# Changing a nanobody against a monooxygenase reductase

The target is the reductase component of 4-hydroxyphenylacetate 3-monooxygenase from Methylopila.

Target sequence: MTAKDKSAARFREAMSRVPMAVHVVTTDGPGGRHGATATAVTSVTDAPPTLLVCLNRTSAIAAKALANGIVAVSTLREDHEPVARAFARSSGGRPDDRFEVGRWERRVTGAPVLVDAIASFEGRVTATHEVGSHVVLMVELDGVIAPETEREGLLYRRRAYASAAEARAADPADA

Starting nanobody, numbered sequentially: EVQLVESGGGVVQPGGSLRLSCVASRITYNPDLMAWYRQTPGNQRDWLATITYGGLPYYADSVKGRFTVSRDNAKNTVYLQMNSLRPEDTALYYCRDQSKQYWGQGTLVTVSS

Folding the sequences together gives this model.
Amino acid sequence: MTAKDKSAARFREAMSRVPMAVHVVTTDGPGGRHGATATAVTSVTDAPPTLLVCLNRTSAIAAKALANGIVAVSTLREDHEPVARAFARSSGGRPDDRFEVGRWERRVTGAPVLVDAIASFEGRVTATHEVGSHVVLMVELDGVIAPETEREGLLYRRRAYASAAEARAADPADA
Amino acid sequence: EVQLVESGGGVVQPGGSLRLSCVASRITYNPDLMAWYRQTPGNQRDWLATITYGGLPYYADSVKGRFTVSRDNAKNTVYLQMNSLRPEDTALYYCRDQSKQYWGQGTLVTVSS
């Protein structure tokens, strides 16, 4: 194992310990409909409201998001693990039935938005930056939904799904 | 206001090649995500290719291997190299700024014997 391989493995181990919110990133348009489960989503600024999304630059979701120029991000509830799993699968060019899991609607951009997400965001890709295997998409938001009734989020940690409620209910050391 | 101007269209025989150019009208305009589309009468505009500011290209299956998108950021220009042209490639070709959703005026490509 080379020094670079050991460094990459250490990085992945460290990142696996960080609890992350789970989202589904979706798009539709002239490049076609697609969606994928992601954790690499964060806010950038509120002036104007902007997220960033990091995608593997060879992935189908990256190709289609860049072809369409629009993206939606649906942040998953603790009970949305079936949605997260459906959108984490590789389609391999077969007919895509992942959108049959969950209820999806079109709102502002035409990108699919999960109806019962704890929050949803959609907008236009206004800038990109390539870093190694990935492309960073800057997304200026055209629509945001934060439902009145709050629900606990789905987390990803140690390569497993967890509930934010479960983490809060247990001793902090038991997360 | 930004205007996108396509050029390089014309008449070619099947198997021929053309290179299209798309130039932004303002030097202060710095487009990021740019794309090429085409349209035949009575149909929606079909996406062909997208290119990031850094030059990372993406293609529709229908043109992959025959068309190449590229850009020269110093000239504020995006190109579409079209090889092995077929009669079904006859269309009005547009460039688009994907983020601002601005369209060019279009340039006509006709492939006929």
């Amino acid at each position: 194992m080379t020094a670079k391989d050991k460094s990459a493995a250490r990085f992945r181990e460290a990142m696996s310990r960080v609890p992350m919110a789970v989202h589904v990133v979706t798009t539709d348009g002239p490049g076609g409909r697609h969606g994928a489960t992601a954790t690499a989503v964060t806010s950038v600024t509120d002036a104007p409201p902007t997220l960033l999304v990091c995608l593997n630059r060879t992935s189908a979701i990256a190709a289609k998001a860049l072809a369409n120029g629009i993206v939606a991000v649906s942040t998953l509830r603790e009970d949305h693990e079936p949605v997260a799993r459906a959108f984490a699968r590789s389609s391999g060019g077969r007919p895509d039935d992942r959108f049959e899991v969950g209820r999806w609607e079109r709102r502002v951009t035409g990108a699919p938005v999960l109806v019962d997400a704890i929050a949803s965001f959609e907008g236009r890709v206004t800038a990109t930056h390539e870093v190694g295997s990935h492309v960073v998409l800057m997304v200026e938001l055209d629509g945001v939904i934060a439902p009145e009734t709050e629900r606990e989020g789905l987390l990803y940690r140690r390569r497993a799904y967890a509930s934010a409620a479960e983490a809060r209910a247990a001793d902090p050391a038991d997360a | 206001e930004v205007q996108l101007v396509e050029s390089g269209g014309g008449v070619v025989q099947p198997g021929g090649s053309l290179r299209l150019s798309c130039v932004a009208s303002r030097i202060t305009y710095n487009p990021d995500l740019m794309a090429w589309y085409r349209q035949t009468p009575g149909n929606q505009r079909d996406w062909l290719a997208t290119i990031t500011y850094g030059g990372l290209p993406y293609y529709a299956d229908s043109v992959k291997g025959r068309f190449t998108v590229s850009r020269d950021n110093a000239k504020n220009t995006v190109y579409l190299q079209m090889n092995s042209l077929r009669p079904e490639d006859t269309a009005l070709y547009y460039c688009r700024d994907q983020s601002k959703q601005y369209w060019g005026q279009g340039t006509l490509v006709t492939v006929s014997s």

Every structure and effect on binding here is a model's prediction about the interface, and none is measured.

## L33->Q and L56->I

The starting binder is our first template. Its L33 in CDR1 touches target L66 and V125, and its L56 in CDR2 touches target R57 and E130. The binder is changed by L33->Q and L56->I. What follows for predicted binding is severe impairment.

No reliable pose emerges. Polarity at 33 or branching at 56 could be responsible.

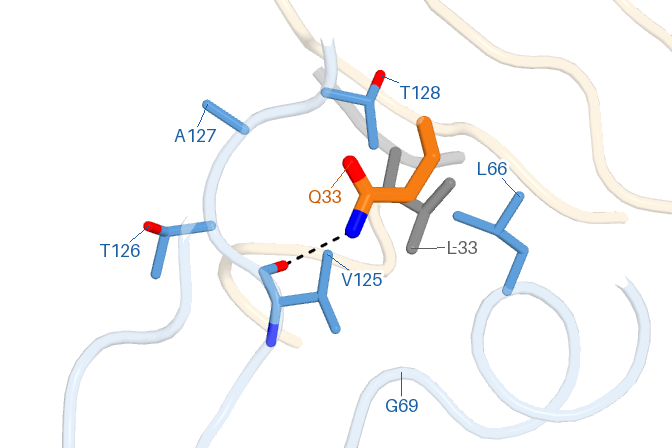
L33->Q near target L66 and V125, with the old side chain gray, the new one orange and target residues blue. In every panel, a dashed line is a polar contact in that particular model; the description keeps to bonds found in a majority of the models.

## L56->Y

This mutant puts an aromatic ring in place of the leucine lying against target R57 and E130. The model suggests that L56->Y leaves affinity about where it was.

Tyrosine keeps both contacts, and the backbone of binder Y53 gains a hydrogen bond to target T128. There seems to be room for a ring, but little reward. The template stays.

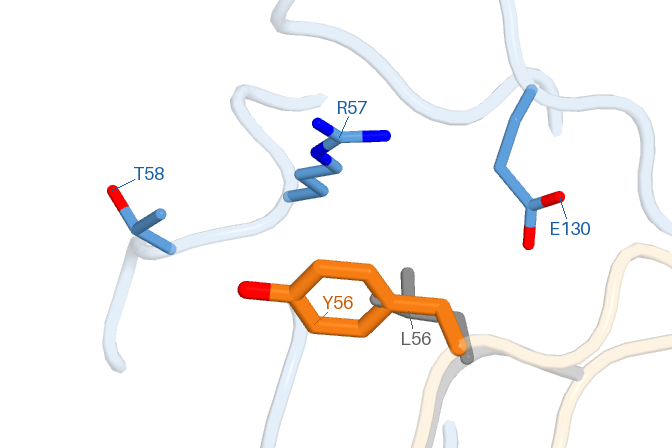
L56->Y beside target R57 and E130.

## Y53->P and Y58->F

In CDR2, Y53 only grazes target T128, while Y58 rests on target A63 and L66 and hydrogen-bonds to the R57 backbone. With Y53->P and Y58->F applied, predicted binding is greatly reduced.

The model cannot place this mutant confidently. Phenylalanine lacks the hydrogen-bonding hydroxyl, and proline may distort the loop; either could explain the loss.

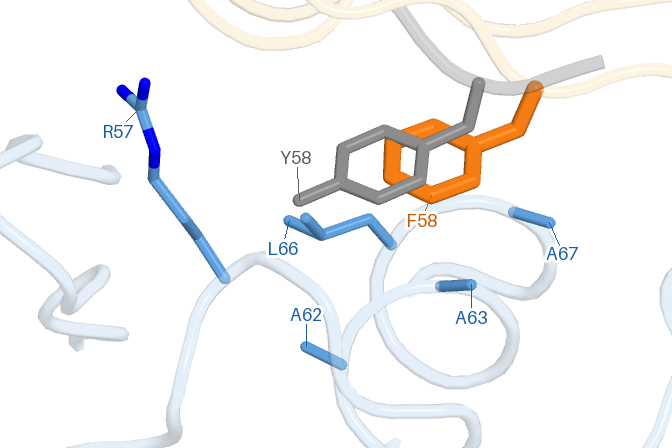
Y58->F near target R57, A63 and L66.

## S99->D

S99 in CDR3 touches target T126 and hydrogen-bonds through its backbone to target R124. Per the model, S99->D probably leaves recognition of the target intact.

The pose differs, however, with aspartate just brushing target V144 and I145, so we learn little about charge at the original site. The change is not kept.

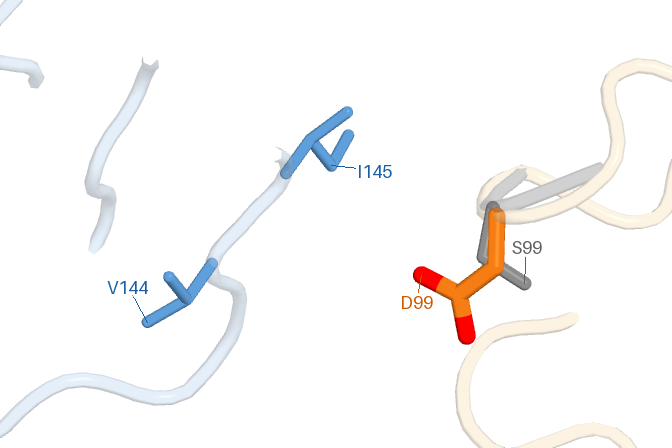
S99->D near target V144 and I145, with the old binder laid onto the new pose.

## T50->Y and G54->N

In CDR2, T50 sits against target L66, and G54 hardly reaches target E130. The binder is changed by T50->Y and G54->N. The computed result is a large impairment of binding.

No dependable pose results. Tyrosine may crowd the target helix, or the loop may need glycine's flexibility; this mutant cannot separate the two.

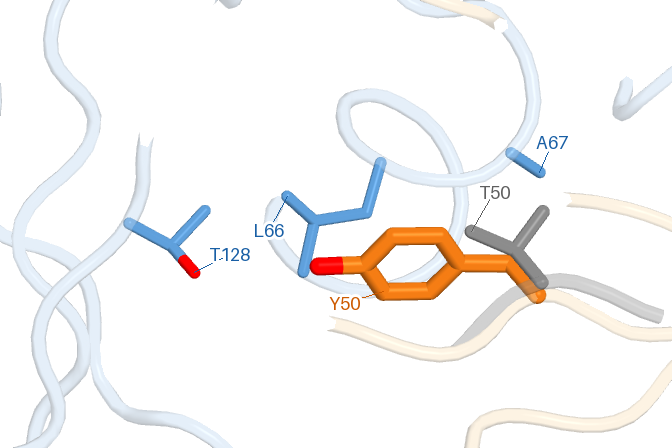
T50->Y near target L66, A67 and T128.

## T50->D

Here the threonine touching target L66 is replaced on its own. The model suggests that T50->D leaves affinity far lower than before.

The binder's placement becomes uncertain. Burying a carboxylate beside leucine plausibly costs hydration and offers nothing in return.

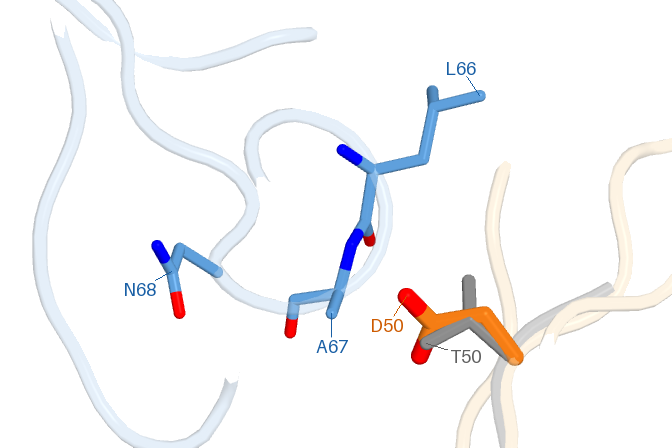
T50->D near target L66, A67 and N68, with the mutant laid onto the template's pose.

## L56->V

Binder L56, which contacts target R57 and E130, is shortened to valine. With L56->V applied, binding is expected to fall sharply.

There is no trustworthy pose to inspect. Since tyrosine is tolerated, the position probably needs reach, or suits side chains that do not branch next to the backbone.

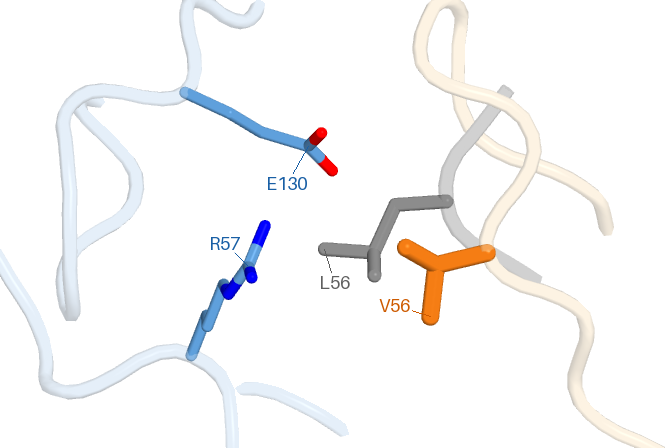
L56->V beside target R57 and E130.

## L56->D and Y58->N

Binder L56 meets target R57 and E130, while binder Y58 spans target R57, A63 and L66. Per the model, L56->D with Y58->N probably impairs recognition severely.

The model settles on no convincing complex. Both replacements are smaller and more polar, so lost packing is a likely cause, though neither can be singled out.

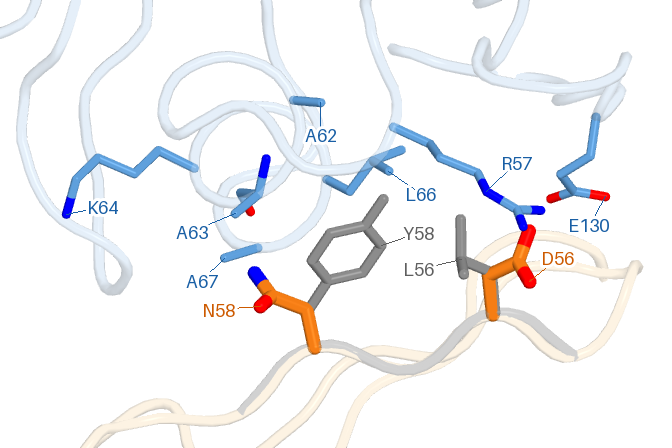
L56->D and Y58->N near target R57, A63, L66 and E130, with the mutant laid onto the template's pose.

## S99->L

Binder S99 contacts target R124 and T126. The binder is changed by S99->L, and what follows for modelled binding is impairment.

Leucine lies against target V125 and A127, and the backbone of binder G54 gains a hydrogen bond to target E130. Meanwhile binder D32, L33 and T50 lose their packing against target A127, V125 and L66, respectively. The added bulk apparently displaces useful contacts.

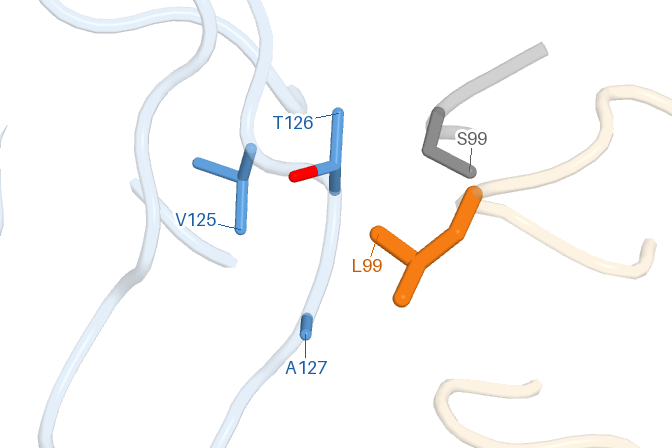
S99->L near target V125, T126 and A127.

## Q98->S

The template is still the starting binder, whose Q98 in CDR3 hydrogen-bonds to the backbone of target A67. The model suggests that Q98->S leaves affinity far higher than before.

Serine keeps that bond. Binder Y37 gains a hydrogen bond to the same backbone, binder T50 now touches target A67, and binder R96 meets target P30. Binder W47 and T52 lose packing against target P30 and T128, respectively. A shorter side chain probably lets the binder settle closer to the helix. This mutant becomes the template.

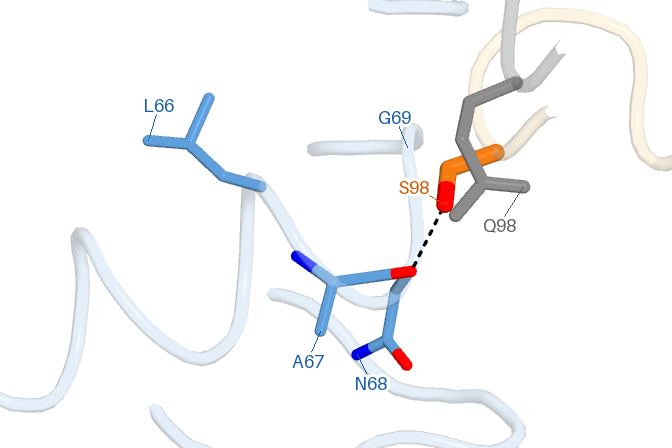
Q98->S near target L66, A67 and N68.

## D32->E

D32 in CDR1 touches target A127 and hydrogen-bonds to both backbone and side chain of target T128. With D32->E applied, predicted binding is enhanced.

Glutamate retains these contacts and adds packing against target T126 and T128. Its extra methylene likely helps it lie along the strand. The change is carried forward.

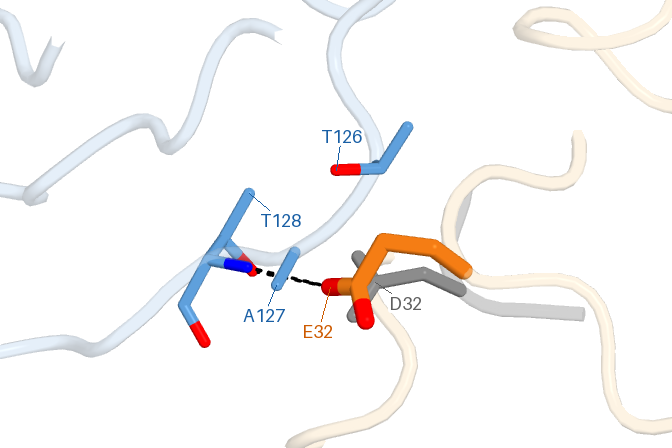
D32->E beside target T126, A127 and T128.

## L33->I and P57->T

Binder L33 touches target L66 and V125, while P57 in CDR2 has no lasting target contact. Per the model, L33->I with P57->T probably enhances recognition.

Isoleucine keeps both contacts and adds target T128; the new threonine finds no steady partner. Binder S98 gains a hydrogen bond to the target L66 backbone, while binder E32 and T50 lose packing against target T128 and A67, respectively. Isoleucine may fit better, or removing proline may relax the loop. Both changes enter the template.

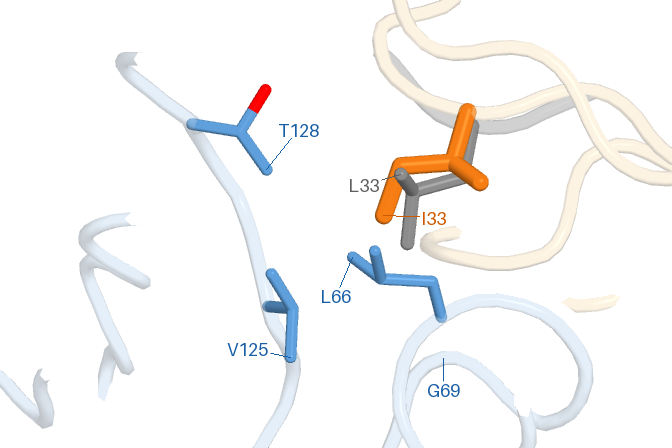
L33->I near target L66, V125 and T128.

## R96->Y and S98->R

In CDR3, R96 touches target P30 and hydrogen-bonds to the target backbone at A67 and N68; S98 bonds to it at L66 and A67. The binder is changed by R96->Y and S98->R. What follows for predicted binding is a large impairment.

Tyrosine makes no steady contact. The new arginine takes over the bonds to target A67 and N68 and touches G69. Despite some gains elsewhere, binder E32 loses its hold on target T126 and T128. Together the changes may shift how the binder sits.

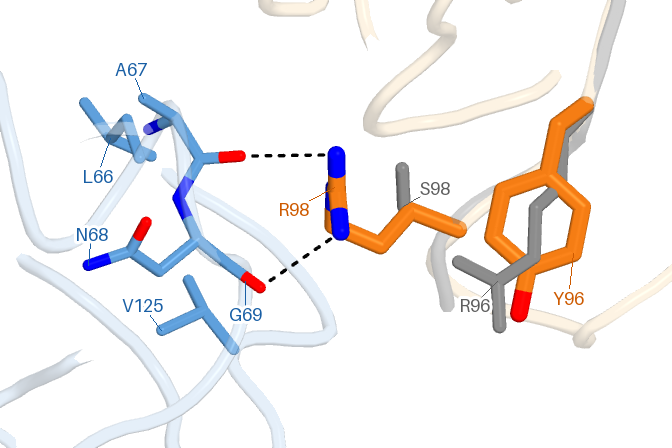
R96->Y and S98->R near target A67, N68 and G69, with the old binder laid onto the new pose.

## I33->Q

Binder I33 nestles against target L66, V125 and T128. The model suggests that I33->Q leaves affinity lower than before.

Glutamine keeps the first two contacts and hydrogen-bonds to the target V125 backbone, but loses T128. The new bond apparently does not repay placing an amide on a hydrophobic patch.

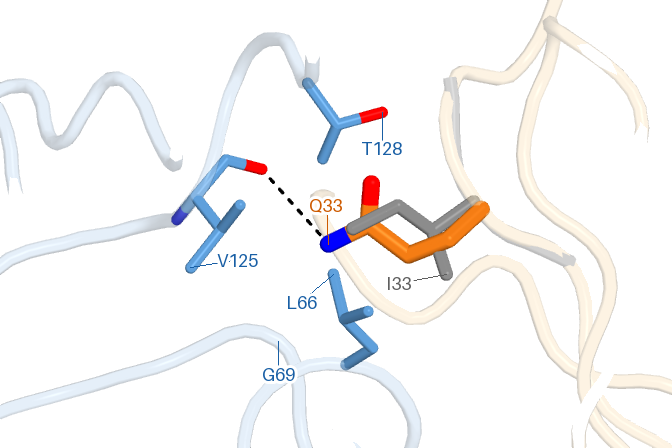
I33->Q near target L66, V125 and T128.

## E32->Q

Binder E32 lies along target T126 and A127 and hydrogen-bonds to T128. With E32->Q applied, computed binding is roughly maintained.

Glutamine keeps only the target T126 contact, while binder T52 gains a hydrogen bond to target E130. That may compensate, but the contacts do not fully explain the tolerance. The template keeps glutamate.

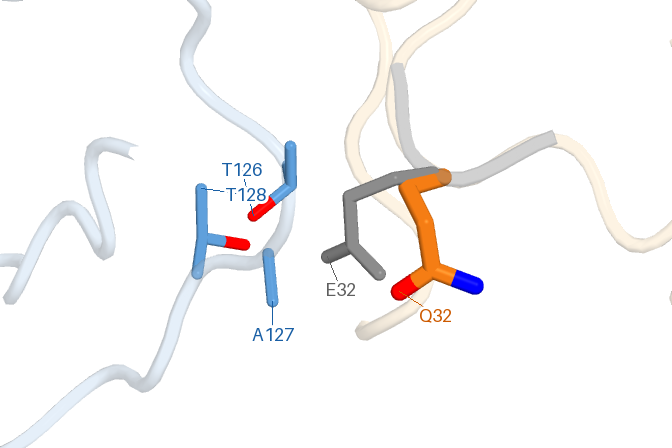
E32->Q beside target T126, A127 and T128.

## S99->R

In the current template, S99 hydrogen-bonds to the backbone of target V125. Per the model, S99->R probably impairs recognition greatly.

Arginine trades that bond for contact with target T126. Binder I33 loses target T128, and binder S98 loses its bond to target L66. As with leucine, bulk here seems to disturb the neighbours.

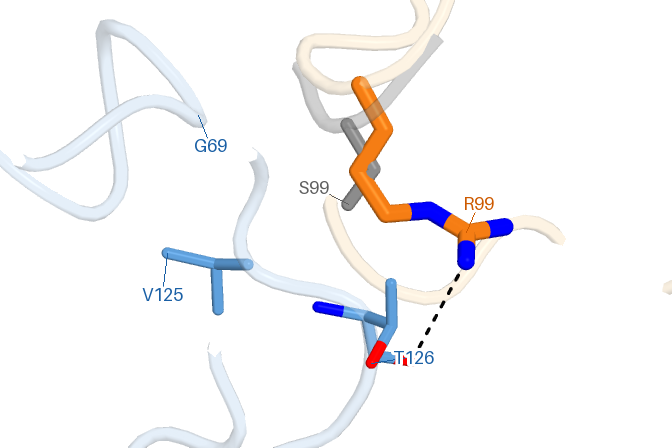
S99->R near target G69, V125 and T126.

## The resulting design and what the target wants

The best design carries D32->E, L33->I, P57->T and Q98->S. Its interface is confidently modelled, and its predicted binding is far better than the starting binder's.

Final sequence: EVQLVESGGGVVQPGGSLRLSCVASRITYNPEIMAWYRQTPGNQRDWLATITYGGLTYYADSVKGRFTVSRDNAKNTVYLQMNSLRPEDTALYYCRDSSKQYWGQGTLVTVSS

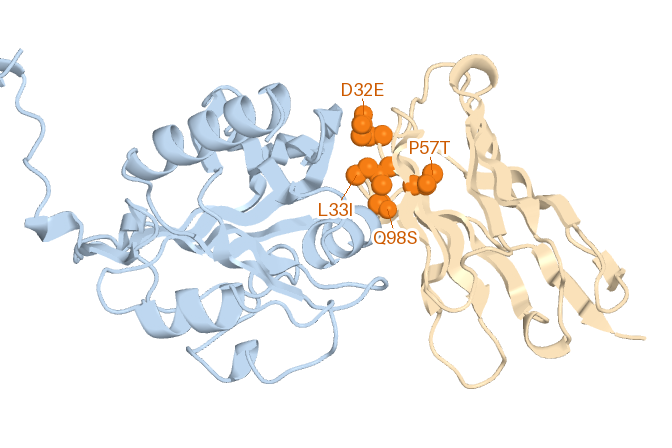
The final complex, with the target pale blue, the binder pale orange and side chains that differ from the start as orange spheres.

The predictions favor a binder that hydrogen-bonds to the target backbone from L66 to N68, using framework Y37, R96 and a small polar serine at 98. Around target L66, they favor hydrophobic isoleucine at binder position 33, uncharged threonine at 50 and tyrosine at 58, although 58 and 96 are only changed alongside other positions.

Along the target strand from V125 to E130, length seems to matter more than charge at binder position 32, and 56 is best served by leucine or tyrosine. The predictions argue against bulk at binder 99, aspartate at 50, valine at 56, glutamine at 33, and pairing tyrosine at 96 with arginine at 98.